Interviewer: How does a nanobody hold a surface where greasy leucines lie among amides, acids and exposed backbone? That is the problem at this site on the Enterococcus [ribosomal protein bS18]-alanine N-acetyltransferase.

The target is: MSNNLDLNQLSQQLWQINAAAYGGSSPWTVTEFLTDLQQTHSHYLLEGNSTPIAFLGFHQVLDEIEITNIATLPDYKRQGLAEKLFNQLFEHADIEKIQQIFLEVRASNLAARCLYEKMHFQVIGERKNYYHSPEENALIMKWKAGNTYG

The starting nanobody, numbered sequentially, is: QVQLQESGGGLVQAGGSLRLSCAASEHTVSLAITGWFRQAPGKEREFVAAILVTVDSTYYADSVKGRFTISRDNAKRTQYLQMSSLKPEDTAVYYCAAESIVRATLSSDNARYWGQGTQVTVSS

Structure prediction before any mutation:
Amino acid sequence: MSNNLDLNQLSQQLWQINAAAYGGSSPWTVTEFLTDLQQTHSHYLLEGNSTPIAFLGFHQVLDEIEITNIATLPDYKRQGLAEKLFNQLFEHADIEKIQQIFLEVRASNLAARCLYEKMHFQVIGERKNYYHSPEENALIMKWKAGNTYG
Amino acid sequence: QVQLQESGGGLVQAGGSLRLSCAASEHTVSLAITGWFRQAPGKEREFVAAILVTVDSTYYADSVKGRFTISRDNAKRTQYLQMSSLKPEDTAVYYCAAESIVRATLSSDNARYWGQGTQVTVSS
Repeated sequence: MSNNLDLNQLSQQLWQINAAAYGGSSPWTVTEFLTDLQQTHSHYLLEGNSTPIAFLGFHQVLDEIEITNIATLPDYKRQGLAEKLFNQLFEHADIEKIQQIFLEVRASNLAARCLYEKMHFQVIGERKNYYHSPEENALIMKWKAGNTYG
Repeated sequence: QVQLQESGGGLVQAGGSLRLSCAASEHTVSLAITGWFRQAPGKEREFVAAILVTVDSTYYADSVKGRFTISRDNAKRTQYLQMSSLKPEDTAVYYCAAESIVRATLSSDNARYWGQGTQVTVSS
């Protein structure tokens, strides 16, 4: 028998964080979060004590990771939560021998781009009209496993 | 580094009860799930129960469902396993485990942090 988690409540909470972070319109529905949470390649990092207030979701296939969603409740921004989630992701990536991590971001989202550059992601491409409502180009950003002095 | 310490094991008569505790050290890692595994002599380690840290979702192995209850106290960084209606086949070393990543399947292969184990012995 499978030991699968009942993730219905978590999927709703992730949607709420995402919706709040993206001005009321989450890129993913509750059902999409639930379906993704049940996939073997899907992984979620959470921040919060009694209720999640920030998260980072990703897919891992072989030695690559694709970040699918990252969001922090607006009231908890500027407390280093996104950076903490990335640091946890990098620790996981080191253990799992991940070579590359990818993400997409709206070209106009300067705050997110600045954060990702701080976390050592570099722009490697652009996809025209990737986003909708409103229509907008995406920047494709990559983190590459490299020297970690230490 | 997360350190987990179990307590509450011991000897109990069949039909009796025990409560196990697992305390986590102060740490910077955001744990997502905590739970219990057990290993009887000559057998593989097996899943017993788990609880998500941030939501009230619990999961039990079929062999313990209805008899064991897992709960948590996040302020104390402690989780509990209340064991009732104990049987001799529940005799095992019980291990507390935790993980920072939520995944679809829990197994001993994907839990990152482990306690040292506590012996539970159920006599006839």

Designer: Its loops have to suit both oily and polar patches. Every structure and outcome here comes from computation, with nothing measured in an assay.

Interviewer: The first round is V102W, in the nanobody's CDR3. Gain or loss for binding?

Designer: A predicted loss. Valine rests against target L10 and L46 while its backbone pairs with the strand at Y44. With tryptophan, no reliable arrangement emerges, perhaps because the large ring crowds that pairing.

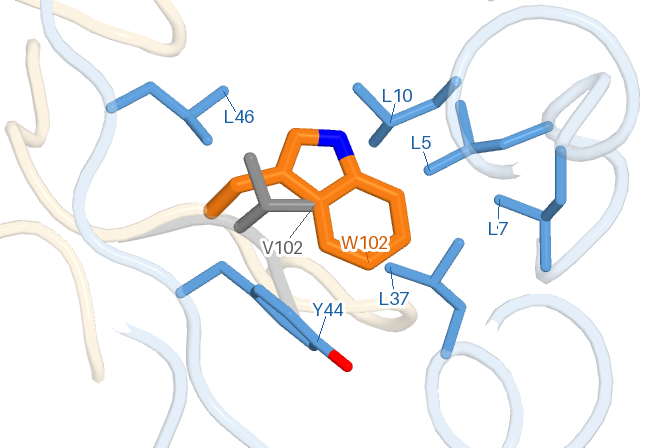
V102W near target L10, Y44 and L46, with the old side chain gray, the new one orange and target residues blue. Here and below, any dashes link polar atoms that lie close in one sampled model; the text goes by what most predictions agree on, which may be fewer bonds.

Interviewer: Would I regret ordering V55H, in CDR2?

Designer: Probably, as predicted binding gets far worse. Valine touches target Q9, Q13 and P52, whereas the histidine variant finds no convincing placement. The ring may be too bulky beside that helix.

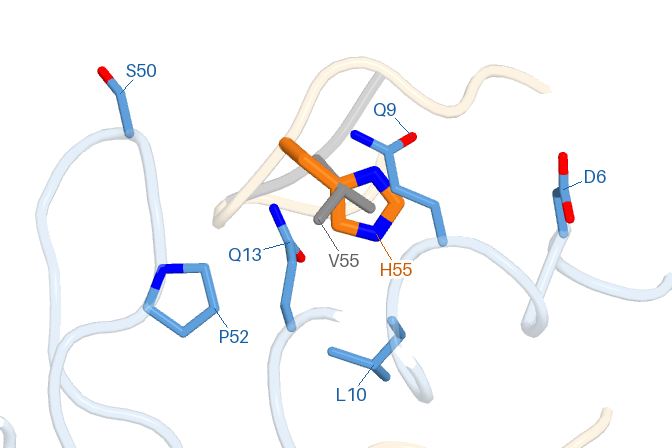
V55H with target Q9, Q13 and P52.

Interviewer: Evaluate T54F, also in CDR2: better, worse or equivalent?

Designer: A better binder, by prediction. Threonine meets target T51 and P52, and phenylalanine extends that to L46, G48 and N49. Covering more of this strand and loop apparently outweighs losing contacts elsewhere with target N3, L5 and Q88. This becomes the working design.

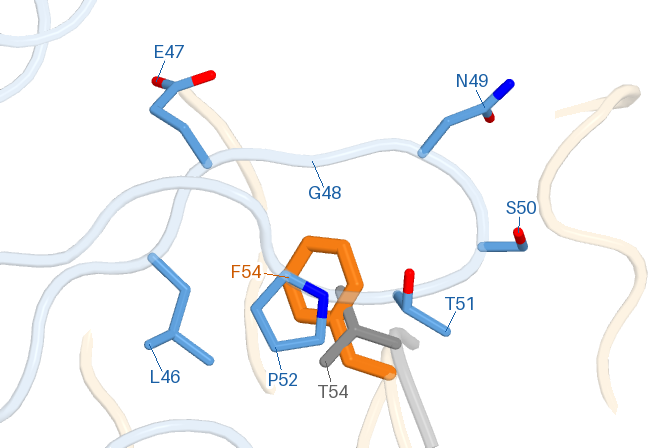
T54F against target L46, G48, N49, T51 and P52.

Interviewer: What happens to binding with V102A?

Designer: It is expected to stay level. Alanine gives up target L10 but keeps L46 and the backbone bond to Y44, while binder A104 gains a backbone bond to target L5. A smaller nonpolar group seems sufficient, but with no clear gain, valine stays.

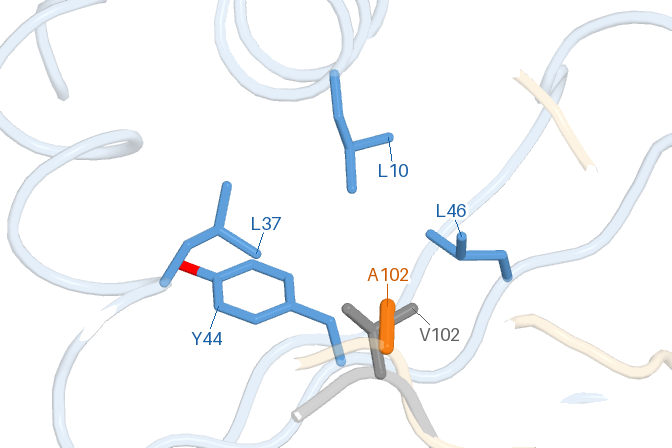
V102A beside target L10, Y44 and L46.

Interviewer: Would R112L, in CDR3, tighten or loosen the grip?

Designer: Loosen it, in the model. Arginine hydrogen-bonds to target H92 and lies against I95, both on a helix. Leucine makes no lasting contact, presumably lacking the reach and the polar tip.

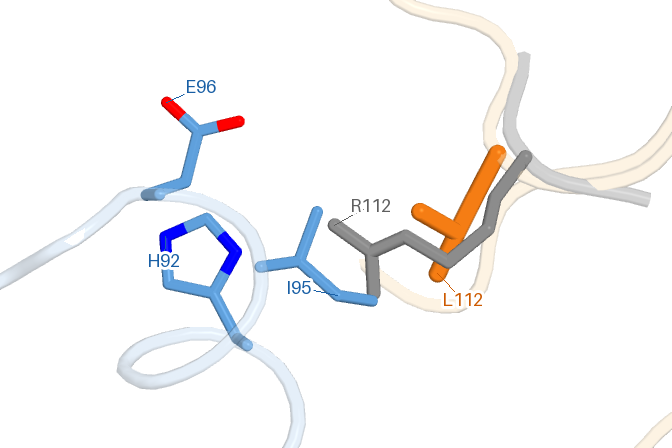
R112L near target H92, I95 and E96.

Interviewer: Is F54E a gain or a loss?

Designer: A large predicted loss. The ring's contacts from target L46 to P52 give way to an uncertain docking. Burying a charge against that largely uncharged patch is probably costly.

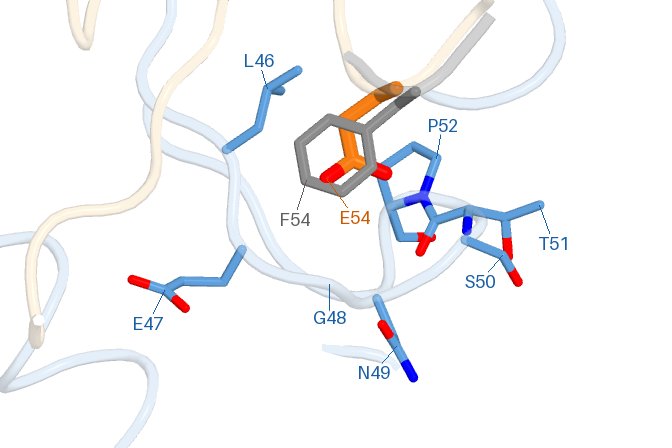
F54E, laid onto the earlier design's pose, near target L46, T51 and P52.

Interviewer: Is A104G, in CDR3, an order I'd regret?

Designer: Not really, since computed binding is about unchanged. Alanine only grazes target N3, N4 and L5, and glycine merely brushes L5 and L37. The methyl seems to contribute little, though binder V102 loses touch with target L46. Alanine remains.

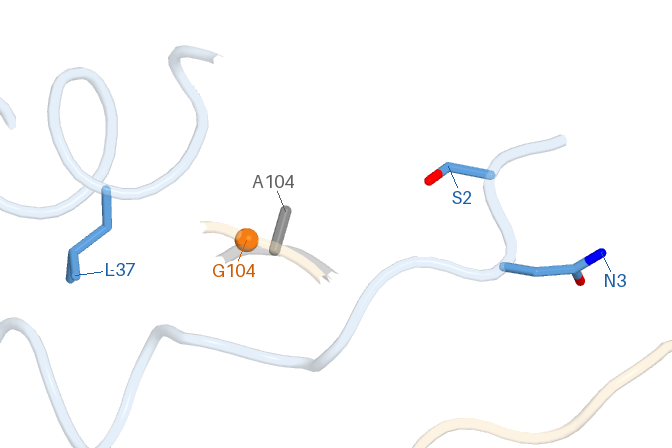
A104G with target S2, N3 and L37.

Interviewer: How does F54S rate against the working design?

Designer: As a far worse binder, computationally, with no dependable pose. Serine is uncharged, so charge cannot be the whole issue at this position. It probably leaves bare the surface that phenylalanine covers around target L46 and P52.

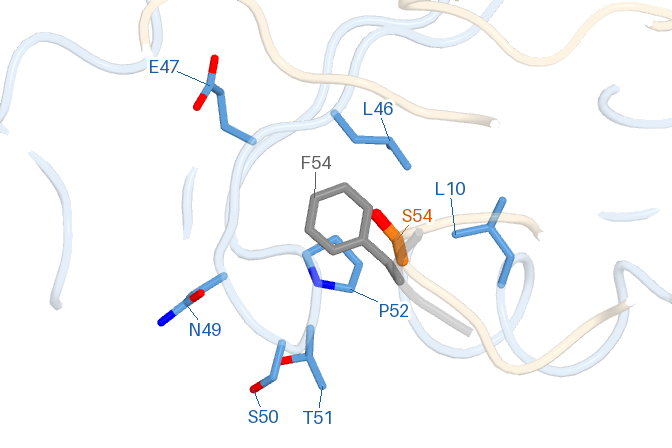
F54S, laid onto the earlier design's pose, near target L46, N49 and P52.

Interviewer: What becomes of binding with F54Y?

Designer: It probably holds level in the prediction. Tyrosine keeps the ring's contacts and adds a hydrogen bond to the backbone of target G48. That bond may only repay the cost of taking the hydroxyl out of water. We keep phenylalanine.

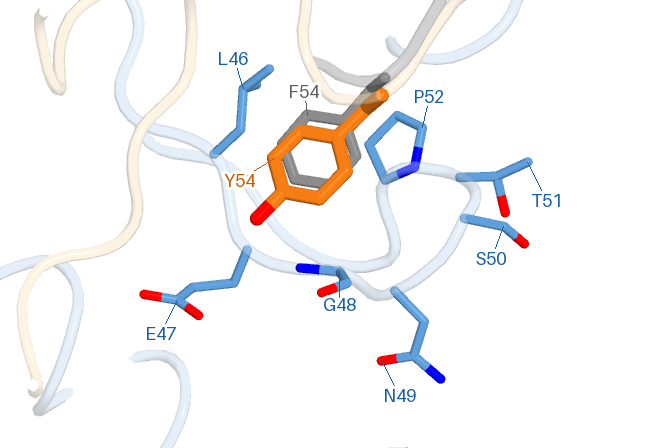
F54Y against target L46, G48 and P52.

Interviewer: Does S30Y, in CDR1, make the hold tighter or looser?

Designer: Looser, as modelled. Serine hydrogen-bonds to target E47, while tyrosine bonds to the backbone of N49 instead. New contacts elsewhere with target N3, L5 and L10 don't compensate, which suggests the short hydroxyl is better placed.

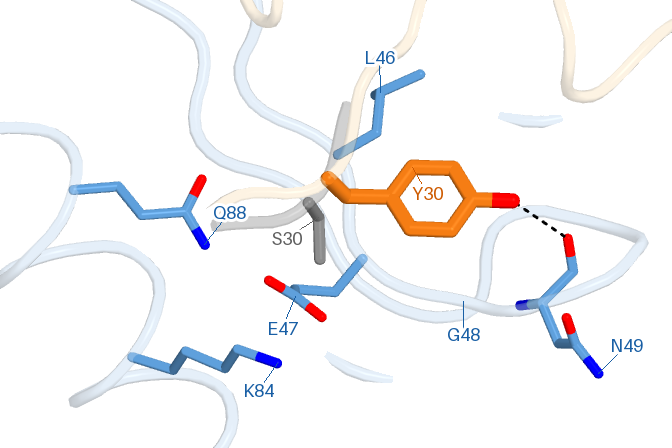
S30Y near target E47 and N49.

Interviewer: Which way does V102N go, gain or loss?

Designer: Seemingly a heavy loss, and the prediction offers no trustworthy complex. Asparagine would put a polar amide where valine meets target L10 and L46. Since alanine is tolerated and tryptophan fares worse, I infer a preference for something small and nonpolar.

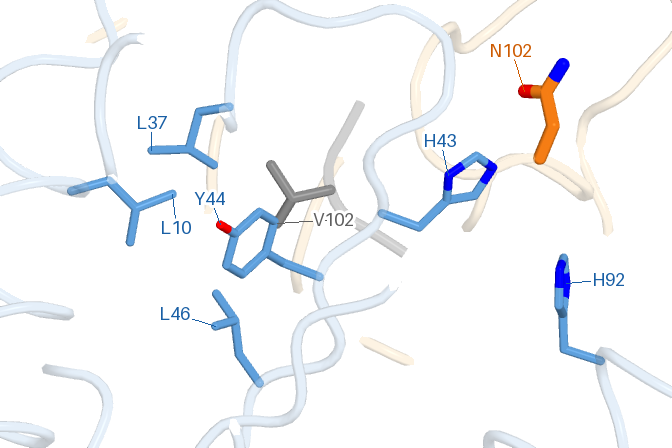
V102N, laid onto the earlier design's pose, beside target L10, Y44 and L46.

Interviewer: Would I be sorry to order V55D?

Designer: No, predicted binding improves. In the working design, valine touches target Q9 and L10. Aspartate hydrogen-bonds to Q9 instead, and a compact acceptor plausibly suits that amide better than valine or a histidine ring does.

The surroundings shift too. Binder V53 pairs its backbone with target S50, and binder S30 reaches target K84. Binder F54 loses target N49 and T51, and binder S57 loses its bond to target D6. The gain may therefore go beyond one bond. D55 joins F54 in the working design.

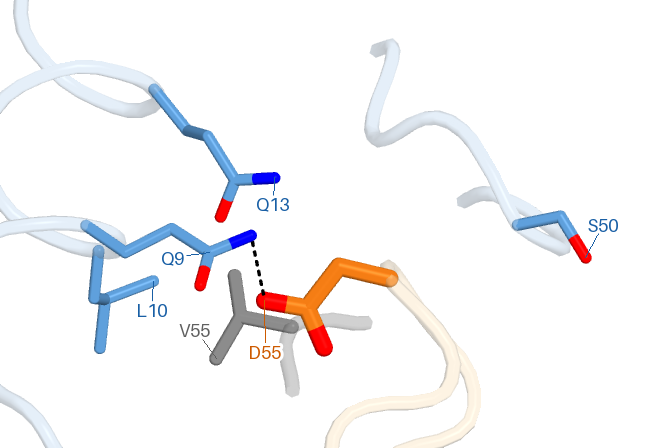
V55D with target Q9, L10 and Q13.

Interviewer: Assess R103T, in CDR3: better, worse or the same?

Designer: Better, according to the model. Arginine both touches and hydrogen-bonds to target H43, and threonine keeps only the touch. Elsewhere, binder V102 settles against target Y44, binder T105 bonds to target N4, and binder R112 forms a salt bridge with target E96. The shorter, strand-friendly side chain may help the loop seat itself. This replacement is carried forward.

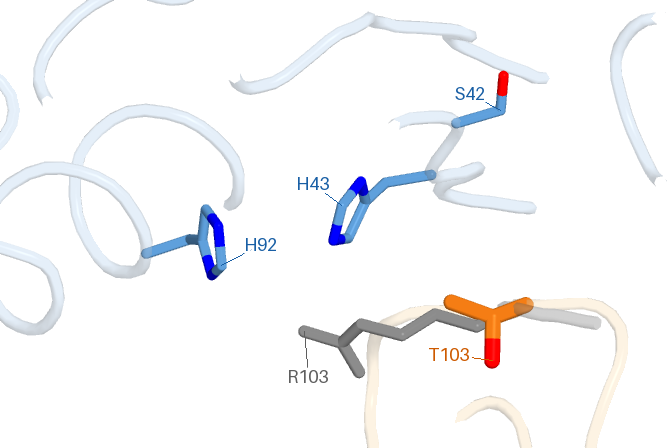
R103T near target S42, H43 and H92.

Interviewer: What does L106H, further along CDR3, do to binding?

Designer: It is predicted to deteriorate sharply. Leucine lies against N3 and L5 in the target's N-terminal tail, and pairs its backbone with N3. With histidine the complex has no settled arrangement. A polar ring may be a poor partner for L5.

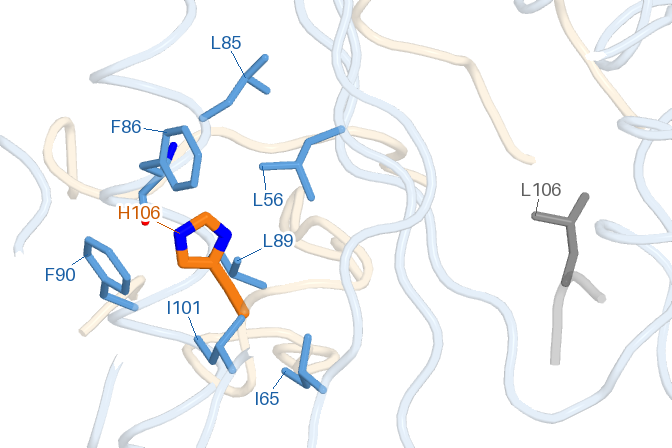
L106H, laid onto the earlier design's pose, with target L56, I65, L85, F86, L89, F90 and I101.

Interviewer: Would Y59R, in CDR2, tighten or loosen the grip?

Designer: The model has it loosening greatly. Tyrosine rests on target L5 and D6 and bonds to the D6 backbone. Arginine reaches toward the start of the tail, bonding to the backbone of S2 and N4 and touching N3, N4 and L5. Meanwhile, the bonds from binder S30 to target K84 and binder V53 to target S50 disappear. The new contacts may come at the expense of the wider fit.

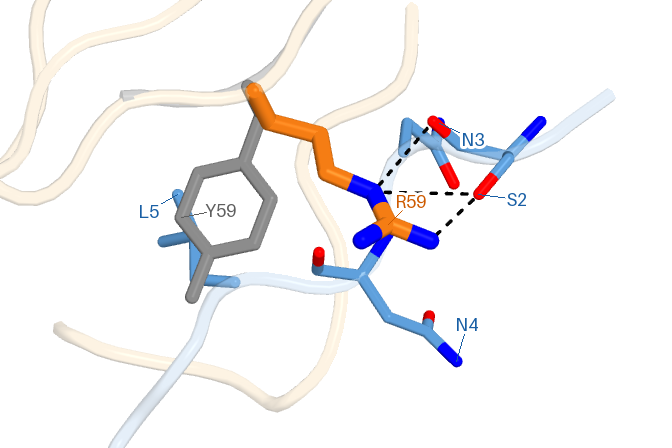
Y59R near target S2, N3, N4 and L5, with the old binder laid onto the new pose.

Interviewer: Which design comes out best overall?

Designer: The one carrying T54F, V55D and R103T. It is predicted to bind far better than the start, with a confidently modelled interface.

Its sequence is: QVQLQESGGGLVQAGGSLRLSCAASEHTVSLAITGWFRQAPGKEREFVAAILVFDDSTYYADSVKGRFTISRDNAKRTQYLQMSSLKPEDTAVYYCAAESIVTATLSSDNARYWGQGTQVTVSS

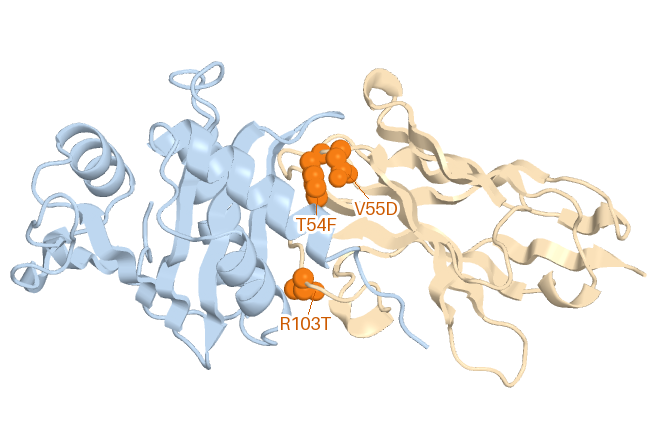
The whole final complex, with the target pale blue, the binder pale orange and the side chains that differ from the start as orange spheres.

Interviewer: What does this target want from a binder?

Designer: In CDR2, the predictions favor an aromatic ring at 54, phenylalanine or tyrosine, over target L46, G48 and P52. Beside it, they favor aspartate at 55 for target Q9 and Q13, and tyrosine at 59 for target L5 and D6.

In CDR3, they favor a small nonpolar residue at 102, where the backbone pairs with target Y44, and threonine over arginine at 103. Leucine at 106 suits the target's tail, and arginine at 112 reaches target I95 and E96. Position 104 accepts alanine or glycine. In CDR1, serine at 30 suits target E47 and K84.

They disfavor glutamate or serine at 54, a bulky or polar group at 102, histidine at 55 or 106, tyrosine at 30, arginine at 59 and leucine at 112. Across these replacements, an extra hydrogen bond appears to pay only when the surrounding fit holds up.